Scientist: The target is zinc resistance-associated protein from Burkholderiales.

Target sequence: MNFFRRWHAHHEFRHHFGDGHHGHHFSRHADGFAHLLLARVGARLDLDDAQRRRFAAWVEQVQQQRDALTALARAPQLAALVAGEQFQREQAQQLLHARLDAMRAAGPDVIDAFAEFFDSLDDEQRQAMRFMTQRSGAAGASQSAGQNGPRHAPTAAD

Starting binder sequence: DGGGLSEDEIIEAALEAFETTLAMVKAGDENAPETYEESMDEIYEKAPDDLKPRVESIQFMQELFLMIFAPPN

Predicted complex (target, then binder):
Amino acid sequence: MNFFRRWHAHHEFRHHFGDGHHGHHFSRHADGFAHLLLARVGARLDLDDAQRRRFAAWVEQVQQQRDALTALARAPQLAALVAGEQFQREQAQQLLHARLDAMRAAGPDVIDAFAEFFDSLDDEQRQAMRFMTQRSGAAGASQSAGQNGPRHAPTAAD
Amino acid sequence: DGGGLSEDEIIEAALEAFETTLAMVKAGDENAPETYEESMDEIYEKAPDDLKPRVESIQFMQELFLMIFAPPN
């Protein structure tokens, strides 16, 4: 069951993200984990091609924000903070605020990309997404386990 | 050959796989994603059928974290 959906998602992921000559050997760590995530969500939710593209677009937005933070960590401006005899507190504040402002400006695009993906899901896919993201164990005390929206199966199964 | 893994054993094994994967990423080992996938596939296969969705949820959260926080290189 999960194997069957995994095979389908893997095939579709290769088609969208490029070539077959590097399908099993990712050239970068982050690309490899993004590939695993895309394959998992595609298989678990049984996404069609359009839904897979929307999810991939969101992953790309998230990766762009991660890359911007990584670039900050390597910016020459950070070295300048400690180049003298005193730490450059005002420059550090300016660097931090510029990154926060850039993240704030990008927020709507990141959110809209996920919303376009999520809003393209049908009811079963949305329920699968909710189960995949829930911390059901941690909510046991506050979770009326009989909340019952998704509880139907136990009374019929068995 | 024993019975299936308990939920606690699943969580512990998944955390170990996650920690090993992070160590590989820190060391620049390009096999980190494949090693993670292989480790989690083994956990999934050993999990009882009623806990397989729990394994997939853990994989989703761990893969999301790794995608966000692993270096792009």
């Amino acid at each position: 069951m999960n194997f069957f959906r995994r095979w389908h998602a893997h095939h579709e992921f290769r088609h969208h993200f490029g070539d077959g000559h590097h399908g099993h050997h990712f050239s970068r760590h982050a690309d490899g984990f993004a590939h695993l995530l895309l394959a998992r969500v595609g298989a678990r939710l049984d996404l069609d091609d359009a839904q897979r593209r929307r999810f991939a677009a969101w992953v790309e937005q998230v990766q762009q924000q991660r890359d911007a933070l990584t670039a900050l960590a390597r910016a020459p401006q950070l070295a300048a903070l400690v180049a003298g005899e005193q730490f450059q507190r005002e420059q550090a504040q300016q660097l931090l605020h510029a990154r926060l402002d850039a993240m704030r400006a990008a927020g709507p695009d990141v959110i809209d990309a996920f919303a376009e993906f999520f809003d393209s899901l049908d009811d079963e896919q949305r329920q699968a997404m909710r189960f995949m993201t829930q911390r059901s164990g941690a909510a046991g005390a506050s979770q009326s386990a009989g909340q019952n929206g998704p509880r139907h199966a136990p009374t019929a199964a068995d | 050959d024993g019975g299936g893994l308990s939920e606690d054993e699943i969580i512990e094994a998944a955390l170990e796989a996650f920690e090993t994967t992070l160590a590989m990423v820190k060391a620049g080992d390009e096999n980190a994603p494949e090693t993670y996938e292989e480790s989690m596939d083994e956990i999934y296969e050993k999990a009882p059928d009623d806990l397989k969705p729990r394994v997939e949820s853990i994989q989703f959260m761990q893969e999301l974290f790794l995608m966000i926080f692993a270096p792009p290189n």

All the structures and binding outcomes here are computed, and none has been measured.

I'm tempted to drop the binder edit Leu66→Ile. Would that mean missing a better binder?

Colleague: No, drop it; predicted binding falls far below that of the starting design, our reference. Leu66, on the binder's third helix, rests against the target's Phe33, while the isoleucine variant has no reliable bound arrangement. Both are hydrophobic, so shape may matter: isoleucine branches closer to the backbone.

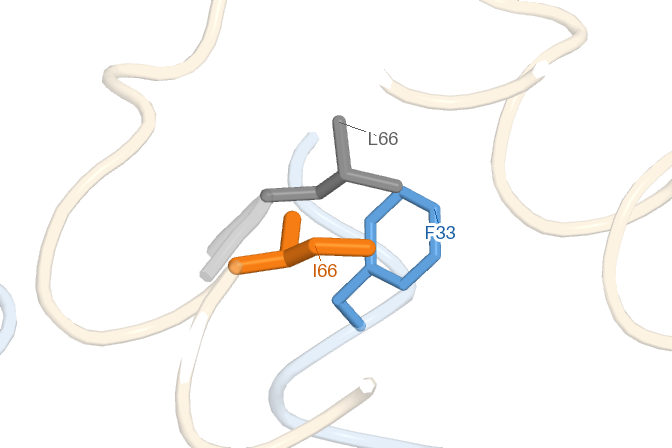
Leu66→Ile beside target Phe33, with the old side chain gray, the new one orange and target residues blue. Throughout, dashed lines are the polar contacts of just the one model drawn; only those that persist from model to model count as bonds in the text.

Scientist: Is Glu63→Lys expected to enhance or reduce affinity?

Colleague: It's expected to reduce it sharply. Glu63, on the same helix, lies against target Leu36, Leu37 and Arg40, forming a salt bridge with the arginine. With lysine, the binder can't be placed confidently, plausibly because attraction becomes repulsion.

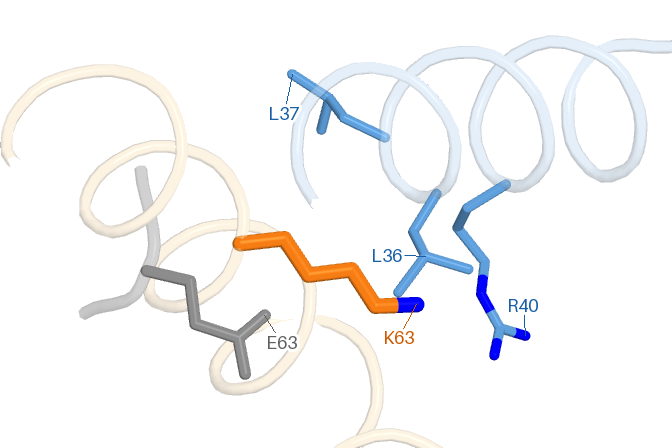
Glu63→Lys with target Leu36, Leu37 and Arg40.

Scientist: Gln59→Arg: good idea or bad idea for binding?

Colleague: Bad idea; predicted binding drops. Gln59, also on helix three, hydrogen-bonds to target Arg40. Arginine still touches that residue, but replaces the bond with a probably unfavorable meeting of positive charges.

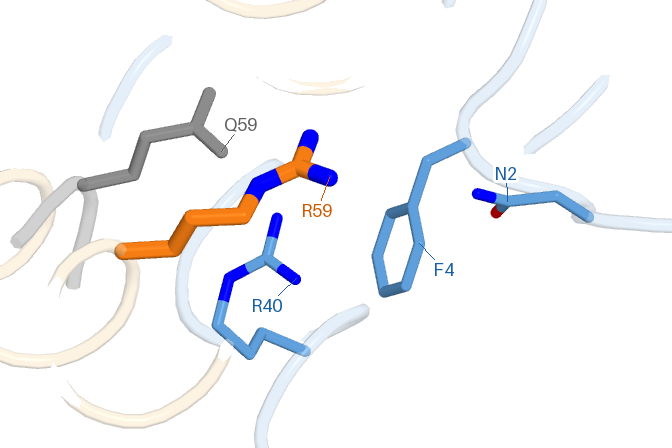
Gln59→Arg with target Asn2, Phe4 and Arg40.

Scientist: Does Asp41→Glu reduce how well the binder holds on?

Colleague: No, the modelled hold is about the same, so the reference stays. The binder shifts, but neither acid makes a lasting target contact from this spot on helix two.

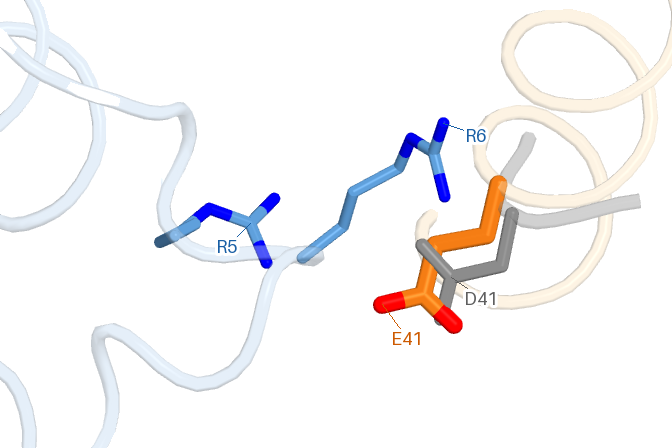
Asp41→Glu with target Arg5 and Arg6.

Scientist: Can the Leu64→His variant out-bind the reference?

Colleague: No, it's predicted to fall far short. Leu64, on helix three, nestles against target Leu37 and Trp58. Histidine keeps those partners, and the shifted binder even brings its Met67 onto Leu37, so contacts alone don't explain the loss. A polar ring may be costly in such oily surroundings.

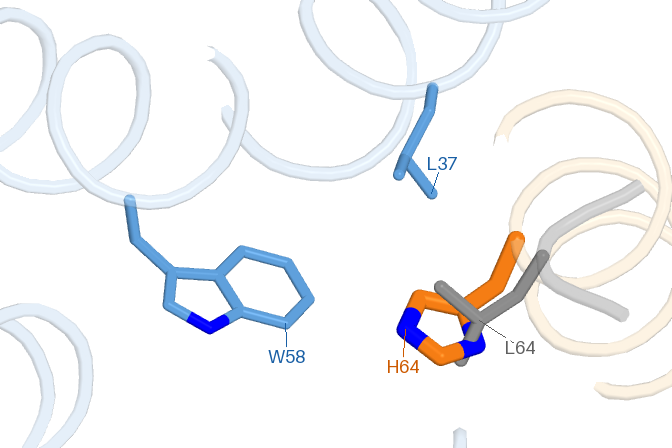
Leu64→His with target Leu37 and Trp58.

Scientist: In the model, does Glu63→Ala tighten or loosen the complex?

Colleague: It loosens the modelled complex. Alanine loses the salt bridge to target Arg40 and only grazes Leu37. The binder resettles, its Tyr36, Met67 and Pro72 meeting target Leu36, Leu37 and Arg66 respectively, but that apparently doesn't compensate.

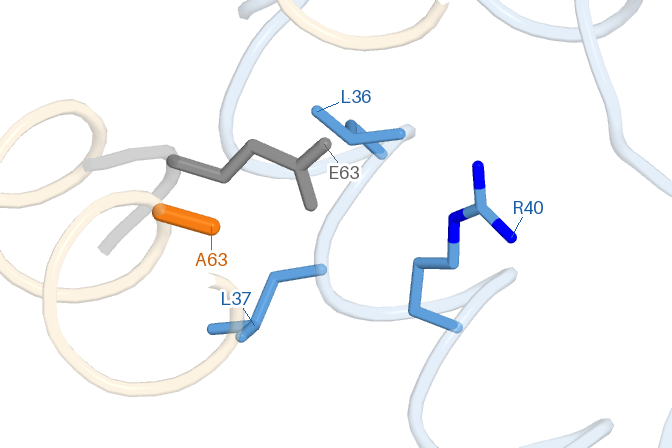
Glu63→Ala with target Leu36, Leu37 and Arg40.

Scientist: Would I miss a better binder by skipping Asn73→Asp?

Colleague: No, it's predicted to bind about the same. Asn73, at the binder's tail, brushes target Arg28 and His29. Aspartate forms a salt bridge with Arg28 and a hydrogen bond with His29, and binder Glu30 also pairs with Arg28. Water may compete for these contacts, leaving little net gain. The starting design remains the reference.

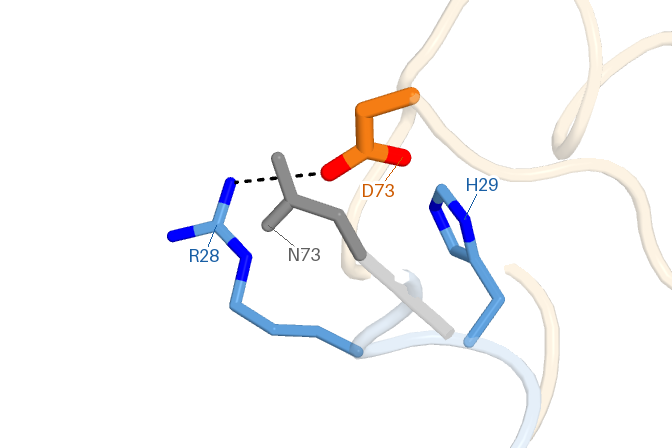
Asn73→Asp with target Arg28 and His29, the old binder overlaid on the new pose.

Scientist: Should I expect Met61→His to raise or lower affinity?

Colleague: It's predicted to raise it, and this variant becomes the reference. Met61, on helix three, has no consistent target partner, whereas histidine leans on target Thr133 and hydrogen-bonds to its backbone. That polar anchor may explain the gain, though the whole binder moves too. Its Ser57 switches backbone partners from target Phe131 to Gln134, its Phe60 reaches target Met129, and its Met67 settles on target Leu37 as its Leu64 draws away.

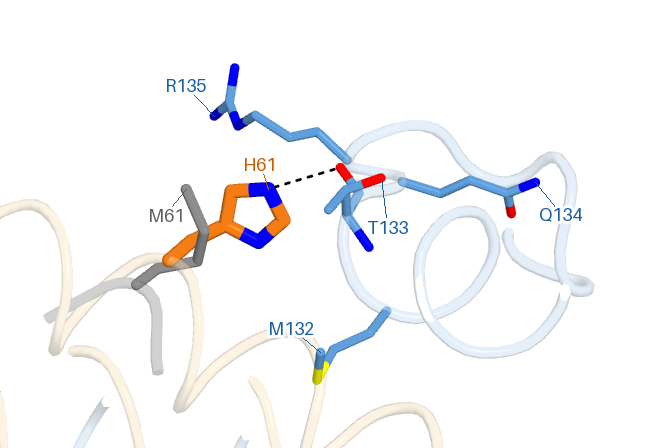
Met61→His with target Met132, Thr133, Gln134 and Arg135.

Scientist: Is Gln59→Asn a good or bad idea?

Colleague: Neither, really; computed binding holds steady, and Gln59 stays. The shorter amide loses the hydrogen bond to target Arg40, and binder Glu63 sits less snugly against that arginine. In the shifted complex, though, binder Asp41 forms a salt bridge with it, perhaps offsetting the losses.

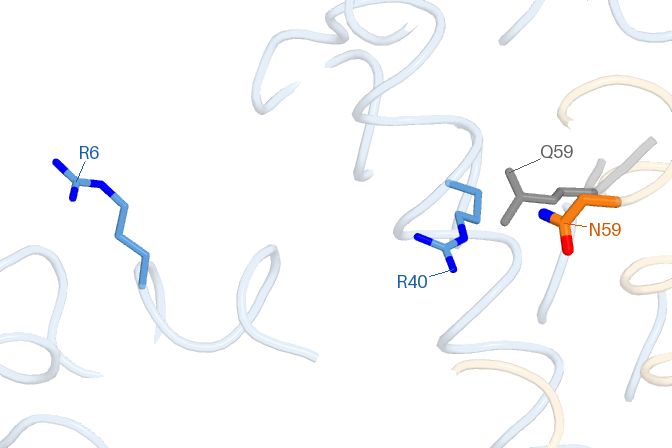
Gln59→Asn with target Arg6 and Arg40.

Scientist: Does Ile68→Arg weaken the binder's hold?

Colleague: No, the predicted hold is essentially unaffected, so Ile68 is kept. Both residues contact target Val62 from helix three, arginine's long carbon stem presumably standing in for isoleucine. A shift also brings binder Leu15 to target Ala138 and lets binder His61 bond to the backbone of target Met132.

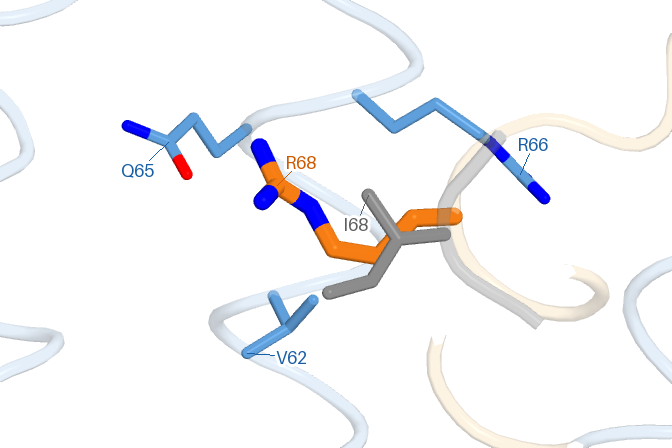
Ile68→Arg with target Val62, Gln65 and Arg66.

Scientist: Can Leu64→Glu beat the reference?

Colleague: No, predicted binding is far worse, with no dependable pose. Leu64 now only skims target Leu37 and Trp58, so lost contact seems an incomplete explanation. Together with the histidine result, this suggests the position needs to be nonpolar, whether for the interface or for the binder's own fold.

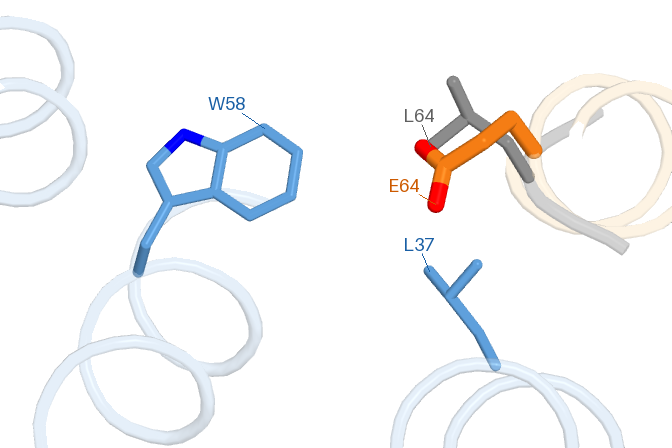
Leu64→Glu with target Leu37 and Trp58, the variant overlaid on the earlier design's pose.

Scientist: With His61 in the binder, does Glu63→Ala tighten or loosen the complex?

Colleague: Neither; modelled binding is about level, and Glu63 stays. Alanine again loses the bridge to target Arg40 and makes only glancing contact with Phe33, Leu36 and Leu37. Binder Gln59 loses its bond to Arg40 too. This time, however, the shifted binder's Glu37 forms a replacement salt bridge, while its Tyr36 again meets target Leu36. That substitute acid may be why the same edit costs less here.

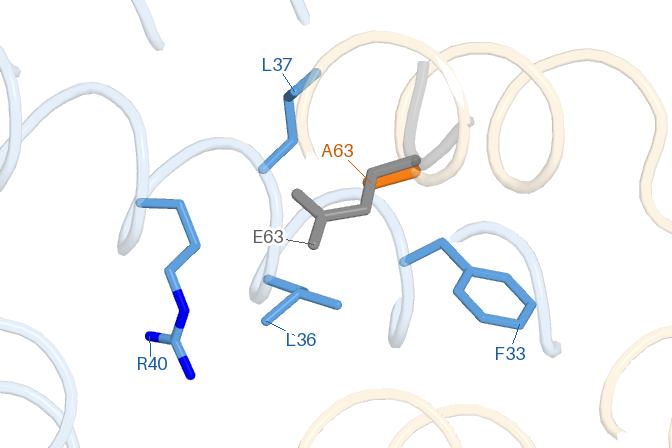
Glu63→Ala with target Phe33, Leu36, Leu37 and Arg40.

Scientist: If I leave out Phe60→Leu, am I passing up a better binder?

Colleague: No, predicted binding declines steeply. From helix three, Phe60 spans target Leu37, Val41, Met129, Met132 and Thr133. Leucine retains only Met132, although binder Leu64 regains target Leu37 as the pose moves. The smaller side chain probably can't fill the space the ring covers.

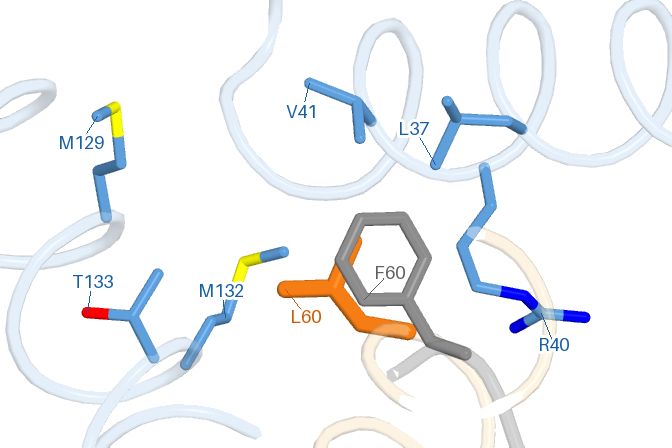
Phe60→Leu with target Leu37, Arg40, Val41, Met129, Met132 and Thr133.

Scientist: Is Pro72→Lys expected to be affinity-enhancing or affinity-reducing?

Colleague: It's expected to be neither, so proline stays. In the binder's tail, Pro72 touches target Arg28 and Thr70. After a shift, lysine makes a salt bridge with target Asp67 but also approaches the positive Arg28, and those effects may cancel.

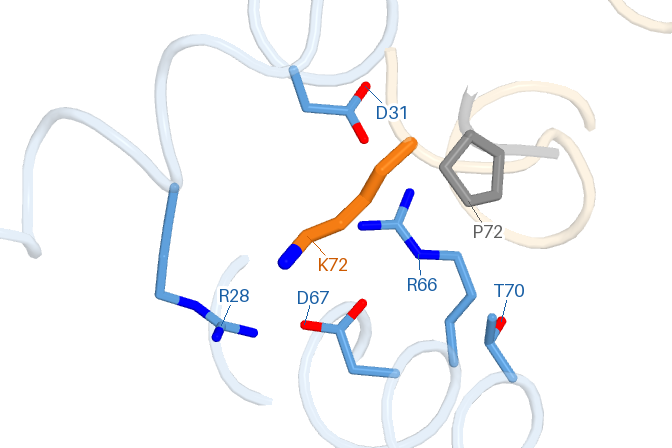
Pro72→Lys with target Arg28, Asp31, Arg66, Asp67 and Thr70.

Scientist: And Pro33→Val, good or bad for binding?

Colleague: Good; predicted affinity rises, and Val33 joins His61 in the reference. On helix two, proline contacts target Gly32 and Phe33. Valine keeps those and adds target His29 and Leu36. The binder moves, its Tyr36 reaching target Leu36 and its Ala70 leaving target Phe33. Broader packing likely helps, and replacing a rigid proline may let the helix adjust.

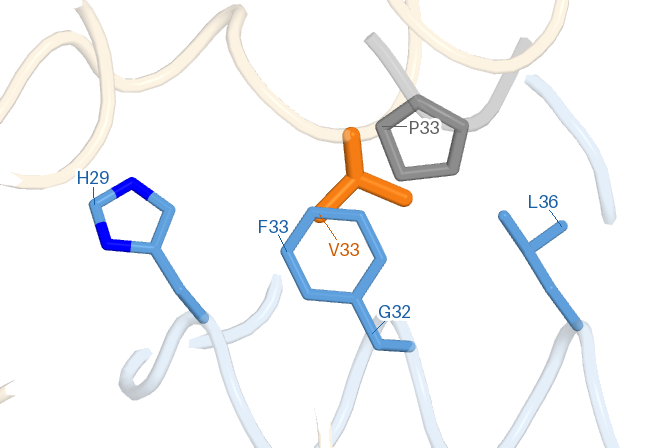
Pro33→Val with target His29, Gly32, Phe33 and Leu36.

Scientist: Does Leu22→Lys reduce the binder's grip?

Colleague: No, the computed grip is much the same, and the reference stands. The pose changes, but neither residue steadily engages the target from this position on helix one.

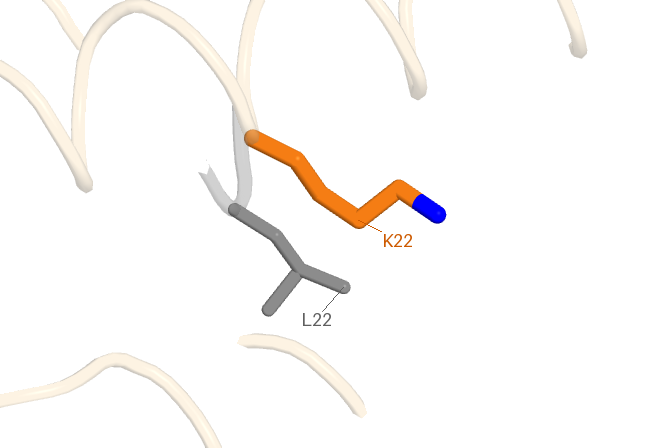
Leu22→Lys, with no target residue close enough to be drawn.

Scientist: Can the Leu66→Asp variant bind better than the reference?

Colleague: No, it's predicted to bind far more weakly. Aspartate still touches target Phe33, but a negative charge is probably a poor replacement for leucine against that ring. As the binder shifts, its Val25 leaves Phe33, and its Asp29 and Gln59 lose hydrogen bonds to target His29 and Arg40. New contacts from binder Phe18 to target Phe33 and binder Met67 to target Trp58 don't rescue it.

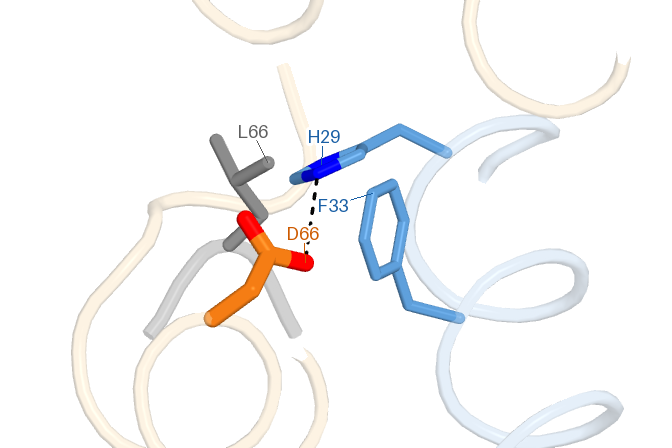
Leu66→Asp with target His29 and Phe33.

Scientist: Which design comes out best overall?

Colleague: The one carrying Met61→His and Pro33→Val. It's predicted to bind far better than the start, with a confidently modelled interface.

Its sequence: DGGGLSEDEIIEAALEAFETTLAMVKAGDENAVETYEESMDEIYEKAPDDLKPRVESIQFHQELFLMIFAPPN

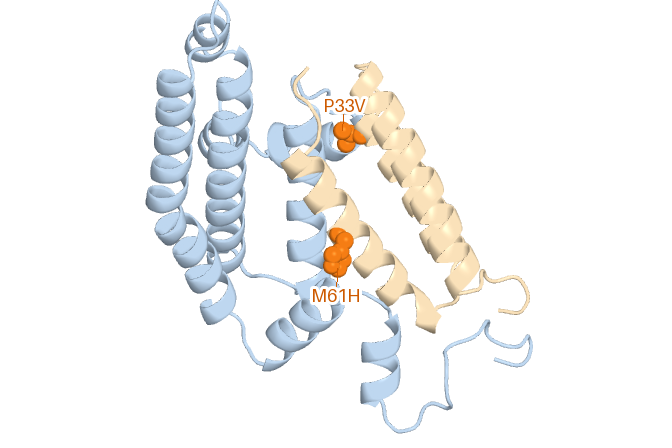
The whole final complex, with the target pale blue, the binder pale orange and the side chains from Met61→His and Pro33→Val as orange spheres.

Scientist: So what does this target want from a binder?

Colleague: The predictions favor a closely fitted hydrophobic face on helix three. That means the binder's aromatic Phe60 reaching from target Leu37 to Met132, its Leu64 near target Trp58, and its Leu66 against target Phe33. Binder Met67 also packs widely, though no variant tests it.

Around that face, they favor binder His61 bonding to the backbone of target Thr133, and a compact nonpolar Val33 on the binder against the target's His29 to Leu36 stretch. Target Arg40 seems to want an acidic partner, normally binder Glu63, with a neutral amide at binder position 59.

They argue against positive charges facing Arg40, shrinking binder Phe60 to leucine, and polar residues at binder positions 64 and 66, with even isoleucine disfavored at 66. Extra salt bridges from the binder's tail bring no clear predicted gain.